# Nanobody substitutions against a bacterial DUF4258 domain-containing protein

Target sequence: MKLKYTEHLENRLKLRKIDHDLPGKIFEQANEVYYDDETKYYVAIMEVNLYNKKRDVMVAFDYEDDIVKLLTIHPLKEGQKENRVRNGRWRKA

Starting nanobody binder, numbered sequentially along the chain: QLQLVESGGGLVQAGGSMRLSCAASRNIEDDFMGWHRQAPGKQRELVAKIYGDVIGYADSVKGRFTISRDNTKNTVYLQMNSLKVEDTAVYYCAAVDYSEHEDYWGQGTQVTVSS

The predicted pose of the binder on its target:
């Protein structure tokens, strides 16, 4: 599969001063992947060092044929992952 | 906080067209925006989504429905063509704010397609 960043993700990385390689790293190395039942996108989550702190960071992505599109990247606040999983919104993929 | 208000629903004959609008109370460029529908006794389903430059549709509406966005008006649209009786539902506009991990829903607008 080929990996592509959307224009939205490219712009967000610049605006938020996030290393350009980070979304791809998270997608390829994350052991936690969920399906978001609301947005119908996938969410990969990995603990990384971001803004001088270890934190869980999510990358939203989707499949289009044999292309993986990475859509956006966001750090998670404490408890956010657990709440989404508990209420069934994020289902293990 | 984000408020969403749908408008444009009503009664339409099968084969007809209708456009729904969803007005947002703030800029929505960074929000996942979607149209969902719920027919009586059925589960709510996502029919169209837009996030950044990426658009998606449920198979049941592909080629008939078009989602679009006007960021200068903080508004998302759903153009519905070639309507079928099966499209009868309450249509909801929804937003997902991934930065705060909050979901927002409009009150819904009824679409009724008569044969």
């Amino acid at each position: 599969m080929k990996l592509k960043y959307t224009e939205h993700l490219e712009n967000r990385l610049k605006l938020r001063k996030i290393d350009h390689d980070l979304p791809g790293k998270i997608f390829e190395q994350a052991n936690e992947v969920y399906y978001d039942d609301e947005t119908k996108y996938y969410v990969a989550i990995m603990e990384v060092n971001l803004y001088n702190k270890k934190r869980d960071v999510m990358v939203a992505f989707d499949y289009e044929d044999d292309i993986v599109k990475l859509l956006t990247i966001h750090p998670l606040k404490e408890g956010q992952k657990e709440n989404r999983v508990r209420n069934g919104r994020w289902r293990k993929a | 906080q984000l408020q969403l208000v749908e408008s444009g629903g009503g009664l339409v004959q099968a084969g007809g067209s209708m456009r729904l609008s969803c007005a947002a109370s703030r800029n929505i460029e960074d929000d996942f925006m979607g149209w969902h529908r719920q027919a009586p006794g059925k589960q709510r389903e996502l029919v169209a989504k837009i996030y950044g430059d990426v658009i998606g549709y449920a198979d049941s509406v592909k080629g008939r429905f078009t989602i679009s966005r006007d960021n200068t008006k903080n508004t998302v649209y759903l153009q519905m063509n070639s309507l079928k009786v099966e499209d009868t539902a309450v249509y909801y506009c929804a937003a997902v704010d991934y930065s705060e991990h909050e979901d927002y829903w409009g009150q819904g607008t009824q679409v009724t397609v008569s044969s």

All structures and outcomes here are computed predictions that have not been tested experimentally.

Mutant 1. Tyr98Arg replaces a CDR3 tyrosine that hydrogen-bonds to target Asp36 and Thr39 and rests against Met58 and His74. If we introduce it, we see far looser predicted binding than with the starting design, which remains the parent. The mutant cannot be placed reliably on the target, so its contacts are unknown. A flexible, charged side chain probably suits this partly hydrophobic site poorly.

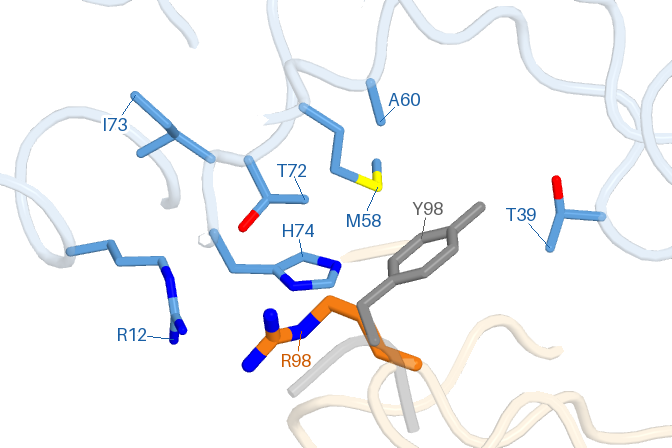
Tyr98Arg, with the old side chain in gray, the new one in orange, and target residues including Thr39, Met58 and His74 in blue. Only one of the repeated predictions is pictured each time, with dashes for its possible hydrogen bonds; only those that persist from model to model count as bonds in the text.

Mutant 2. Asp53Ile removes a CDR2 carboxylate that sits near the like charge of target Glu7. The substitution appears highly detrimental to predicted binding. Ile53 finds no lasting partner, and binder Phe32 loses contact with target Thr39. Any relief of repulsion may be outweighed by leaving a branched hydrophobic group unpaired or by altering the loop's shape.

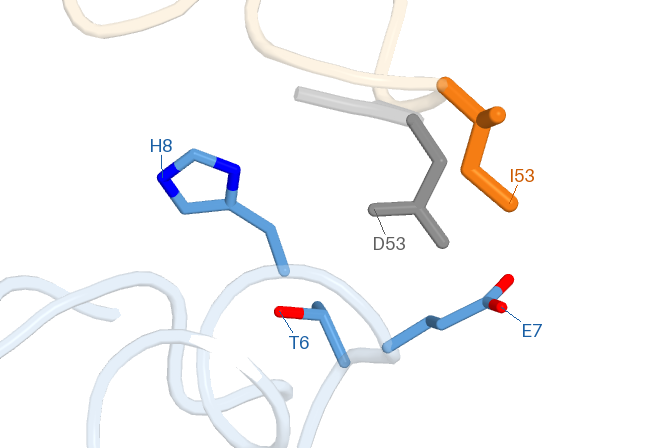
Asp53Ile beside target Thr6, Glu7 and His8.

Mutant 3. Phe32Trp in CDR1 comes with Lys49Met in CDR2. Phe32 touches target Thr39 and Tyr41, while Lys49 lies against Tyr41 and hydrogen-bonds to the backbone of Thr39 and Lys40. The predicted binding verdict for the pair: greatly worsened. No dependable binding arrangement emerges. Methionine cannot donate lysine's hydrogen bonds and tryptophan may crowd the site, but their effects cannot be separated.

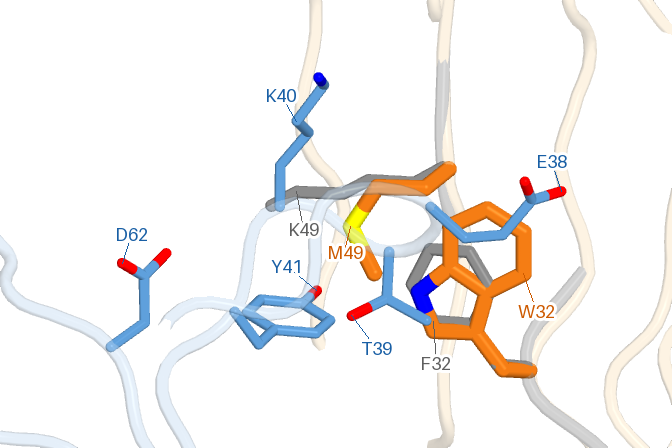
Phe32Trp and Lys49Met laid onto the parent's pose, near target Thr39, Lys40 and Tyr41.

Mutant 4. Val96His and Ser99Thr both alter CDR3, where Val96 touches target Thr39 and Ser99 hydrogen-bonds to target His74. With both included, the binder is expected to track the parent closely, and neither is kept. Thr99 preserves the hydrogen bond, and His96 keeps the Thr39 contact while bonding to target Arg89. That gain may be offset elsewhere, as binder Phe32 and Lys49 lose contacts with target Thr39, and framework Trp105 with target Glu38.

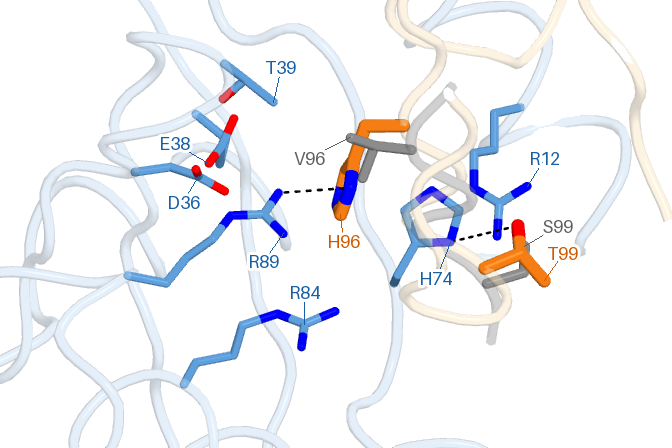
Val96His and Ser99Thr with target Thr39, His74 and Arg89.

Mutant 5. Asp103Arg reverses the charge of a CDR3 residue that forms salt bridges with target Arg84 and Arg89. Introduced into the binder, it gives a computed affinity that is severely compromised. Arg103 pairs with target Glu38 instead, and binder Tyr98 loses its hydrogen bonds to target Asp36 and Thr39. A long cation near the target's arginines probably pushes CDR3 into a poorer position.

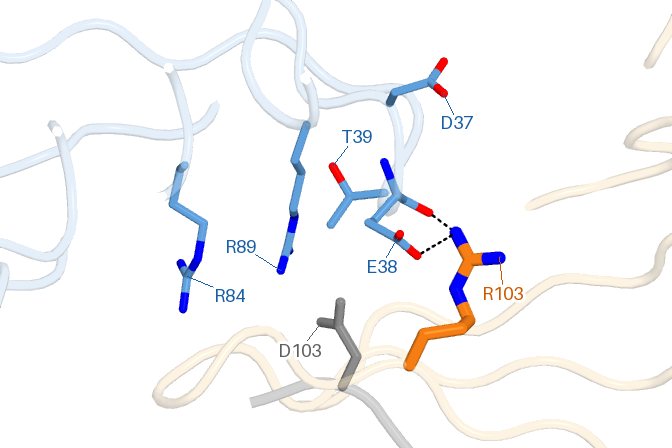
Asp103Arg among target Glu38, Arg84 and Arg89.

Mutant 6. His101Gly removes a CDR3 side chain that lies against target Leu76, Gln80 and Trp90 and hydrogen-bonds to Gln80. If we introduce it, we see tighter predicted binding, and this mutant becomes the parent. Gly101 retains a backbone hydrogen bond to target Arg84. Binder Tyr98 gives up target His74 but reaches Trp90 and bonds to Gln80 through its own backbone. Glycine's small size and flexibility may let the loop settle more comfortably.

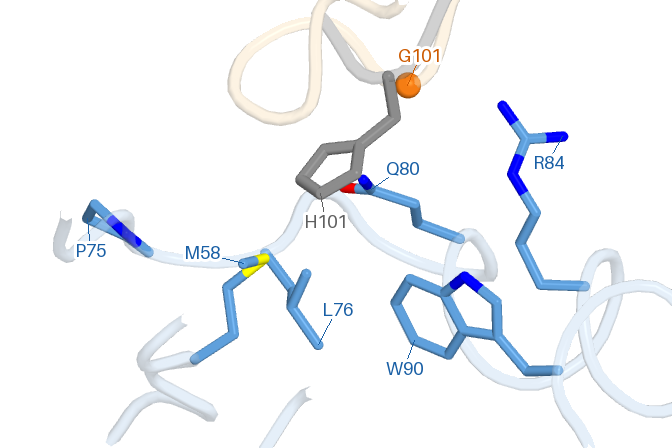
His101Gly with target Leu76, Gln80, Arg84 and Trp90.

Mutant 7. Asp103Pro replaces the aspartate that still pairs with target Arg84 and Arg89 in the new parent. It appears highly detrimental to modelled binding. Pro103 touches target Glu38, the salt bridges are gone, and binder Gly101 loses its bond to Arg84. Proline likely constrains the CDR3 backbone while offering no polar side chain in return.

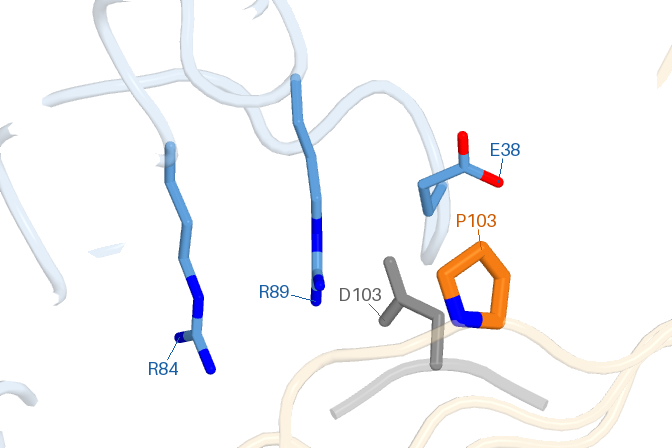
Asp103Pro near target Glu38, Arg84 and Arg89.

Mutant 8. Gly101Arg adds a long, charged side chain where the binder's backbone bonds to target Arg84. The predicted binding verdict: worsened. Arg101 bonds to the backbone of target Glu78, and binder Glu100 takes over the link to Arg84. Lost flexibility, or positive charge near target Lys77 and Arg84, may cost more than the new bonds provide.

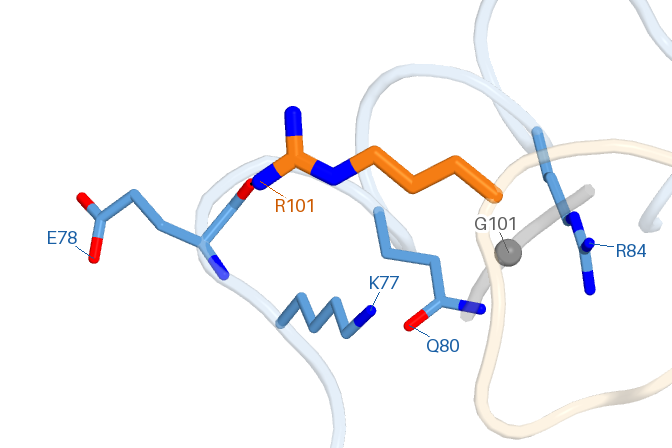
Gly101Arg with target Lys77, Glu78, Gln80 and Arg84.

Mutant 9. Phe32Leu shrinks a CDR1 side chain that, in the current parent, touches target Tyr41, Leu71 and Thr72. As long as it is included, the binder is predicted to outbind the parent, and it is carried forward. Leu32 sits against target Thr39 and Tyr41. Binder Lys49 regains its bond to the Thr39 backbone and binder Asp53 bonds to the backbone of target Glu7, though other contacts lapse, including Lys49's salt bridge with target Asp62. The smaller hydrophobic group probably helps neighbouring CDR2 seat itself.

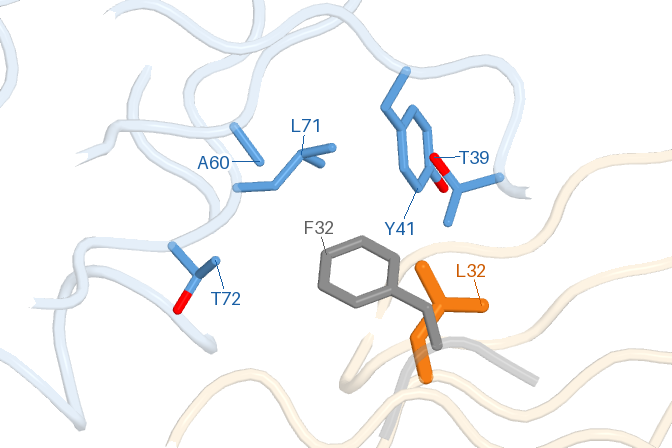
Phe32Leu facing target Thr39, Tyr41, Leu71 and Thr72.

Mutant 10. Val96Ile and Gly101Asp enlarge two CDR3 residues. Val96 now only grazes target Thr39 and Arg89, while the Gly101 backbone bonds to target Arg84. Together the substitutions give a computed affinity that is compromised. Ile96 makes fuller contact with both neighbours, but Asp101 loses the backbone bond and hardly engages the target. Giving up glycine is a plausible cause, though it is not isolated here.

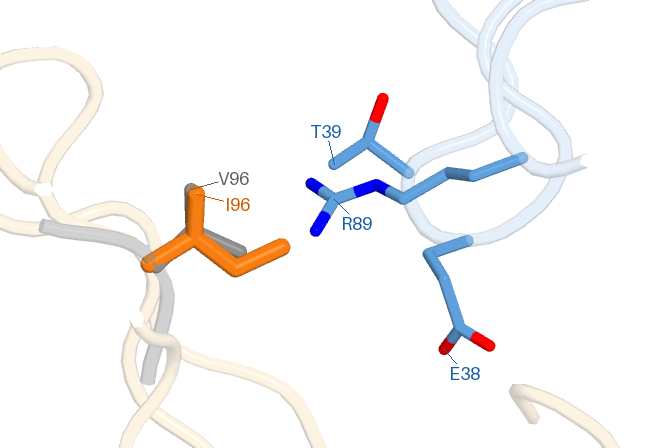
Val96Ile beside target Glu38, Thr39 and Arg89.

Mutant 11. Ser99Ala removes the hydroxyl from a CDR3 residue that now only skirts target Arg12, Arg16, His74 and Lys77. If we introduce it, predicted binding holds steady, and the parent is retained. Ala99 stays at the fringe of His74 and Lys77, suggesting that the hydroxyl contributes little in this parent.

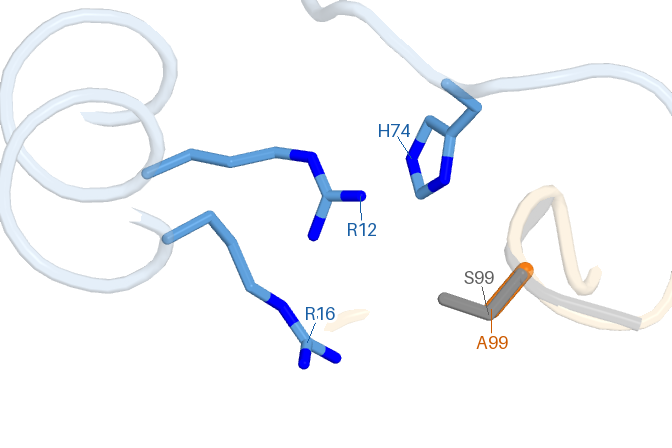
Ser99Ala near target Arg12, Arg16 and His74.

Mutant 12. Val54Asp in CDR2 accompanies Asp103Thr in CDR3. Val54 touches target Thr6 and Leu71, and Asp103 pairs with target Arg84 and Arg89. The combination appears beneficial to predicted binding and becomes the parent. Asp54 keeps the Leu71 contact and adds a salt bridge to target Lys69 and a hydrogen bond to Tyr41. Thr103 trades the arginines for a hydrogen bond to target Glu38. The new polar contacts seem to repay the lost salt bridges, but neither substitution can be credited alone.

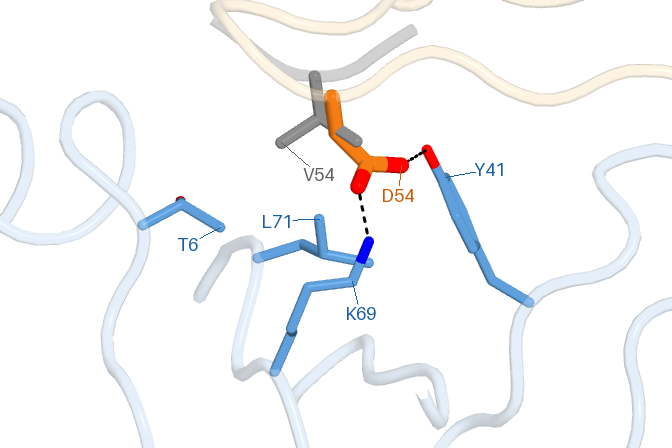
Val54Asp with target Thr6, Tyr41, Lys69 and Leu71.

Mutant 13. Gly52Ser adds a small side chain at a CDR2 position in marginal contact with target His8. The computed binding verdict: worsened. Ser52 rests against His8 and no other contact changes, so the contacts do not explain the result. The turn may need a backbone shape that glycine adopts more easily.

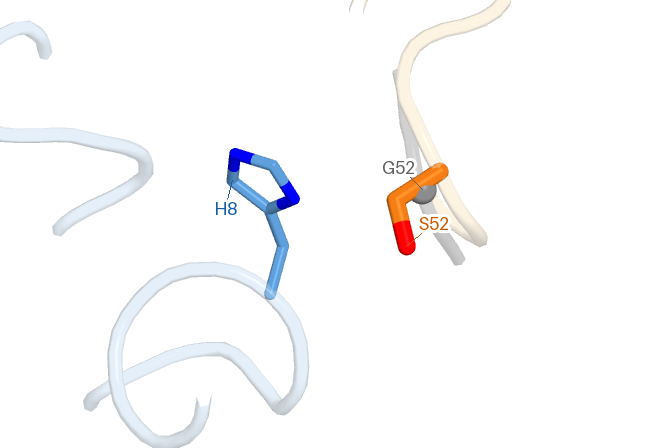
Gly52Ser next to target His8.

Mutant 14. Tyr98Lys replaces the CDR3 ring that now lies across target Met58, Thr72 and His74. With it included, the binder is expected to fall far short of the parent. Lys98 only brushes His74, binder Glu100 loses its hold on target Lys77, and binder Gly101 loses its bond to target Arg84. As with arginine, a cation seems unable to replace the ring as the loop's anchor.

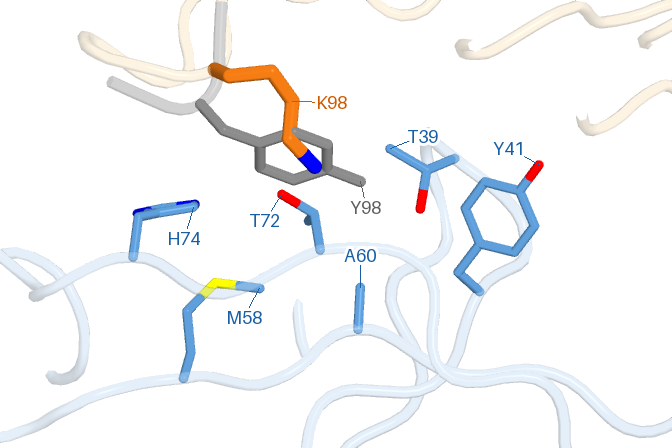
Tyr98Lys with target Met58, Thr72 and His74.

Mutant 15. Asp53Glu lengthens the CDR2 acid touching target Glu7, and Tyr98Met replaces the ring on target Met58, Thr72 and His74. Introduced together, they give a reduced predicted affinity. Glu53 bonds to the backbone of target Glu7 and His8 but remains near Glu7's negative charge. Met98 keeps Thr72 and shifts from Met58 and His74 to target Thr39 and Tyr41. Methionine may only partly replace the ring, although either substitution could be responsible.

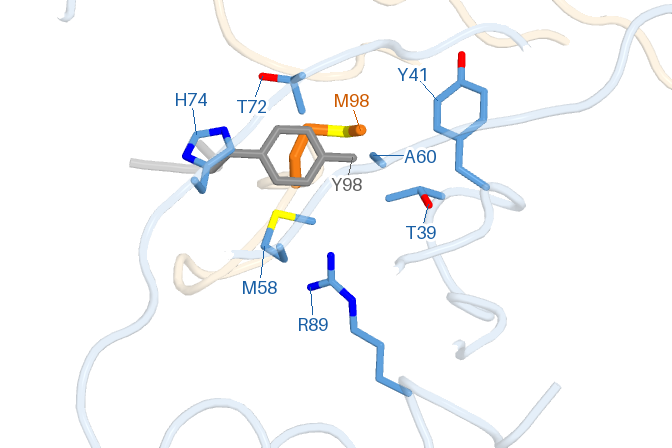
Tyr98Met among target Thr39, Tyr41, Met58, Thr72 and His74.

Mutant 16. Tyr98Trp enlarges that same ring, and Gly101Asp replaces the glycine bonded to target Arg84. If we introduce both, we see looser modelled binding. Trp98 keeps tyrosine's partners and adds target Thr39, Tyr41 and Ala60, while Asp101 forms a salt bridge with Arg84 and bonds to target Asn83. Binder Glu100 loses its backbone bond to target Lys77. Despite the broader contact, the larger ring or the loss of glycine may strain CDR3.

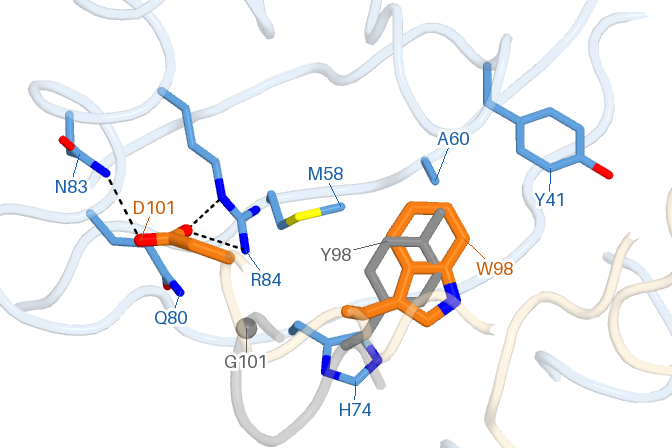
Tyr98Trp and Gly101Asp with target Tyr41, Met58, His74, Asn83 and Arg84.

The best design overall is mutant 12, which carries Phe32Leu, Val54Asp, His101Gly and Asp103Thr. Its interface is modelled with confidence, and it is predicted to bind far better than the starting design.

Final sequence: QLQLVESGGGLVQAGGSMRLSCAASRNIEDDLMGWHRQAPGKQRELVAKIYGDDIGYADSVKGRFTISRDNTKNTVYLQMNSLKVEDTAVYYCAAVDYSEGETYWGQGTQVTVSS

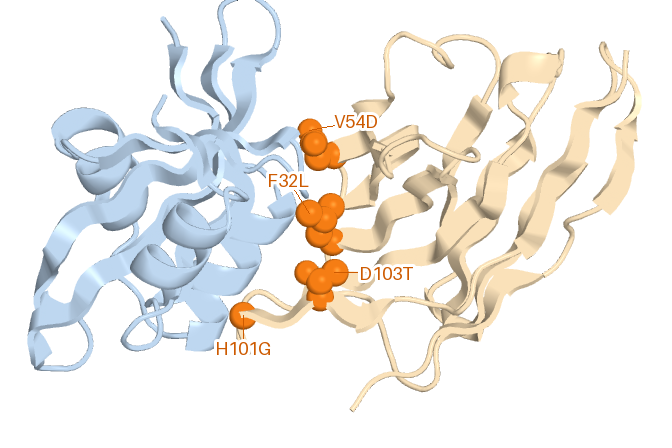
The final complex, with the target in pale blue, the binder in pale orange and side chains that differ from the start as orange spheres.

The predictions favor a binder with Tyr98 lying across the target's strand residues Met58, Thr72 and His74. Around it, they favor flexible Gly101 bonding to target Arg84, with binder Glu100 paired to target Lys77. Binder position 99 tolerates small side chains. Position 103 suits a short polar residue: aspartate facing the target's arginines, or threonine facing Glu38 when accompanied by binder Asp54, which reaches target Lys69 and Tyr41.

In the other loops, the predictions favor a medium-sized hydrophobic residue, leucine, at binder position 32, with glycine at 52 and aspartate at 53. Binder Lys49 bonds to the target backbone at Thr39 and Lys40, and binder Tyr51 engages target His8, Leu71 and Thr72, although neither is varied alone. The predictions disfavor positive charge at binder positions 98, 101 and 103, proline at 103, isoleucine at 53, and tryptophan at 32 combined with methionine at 49.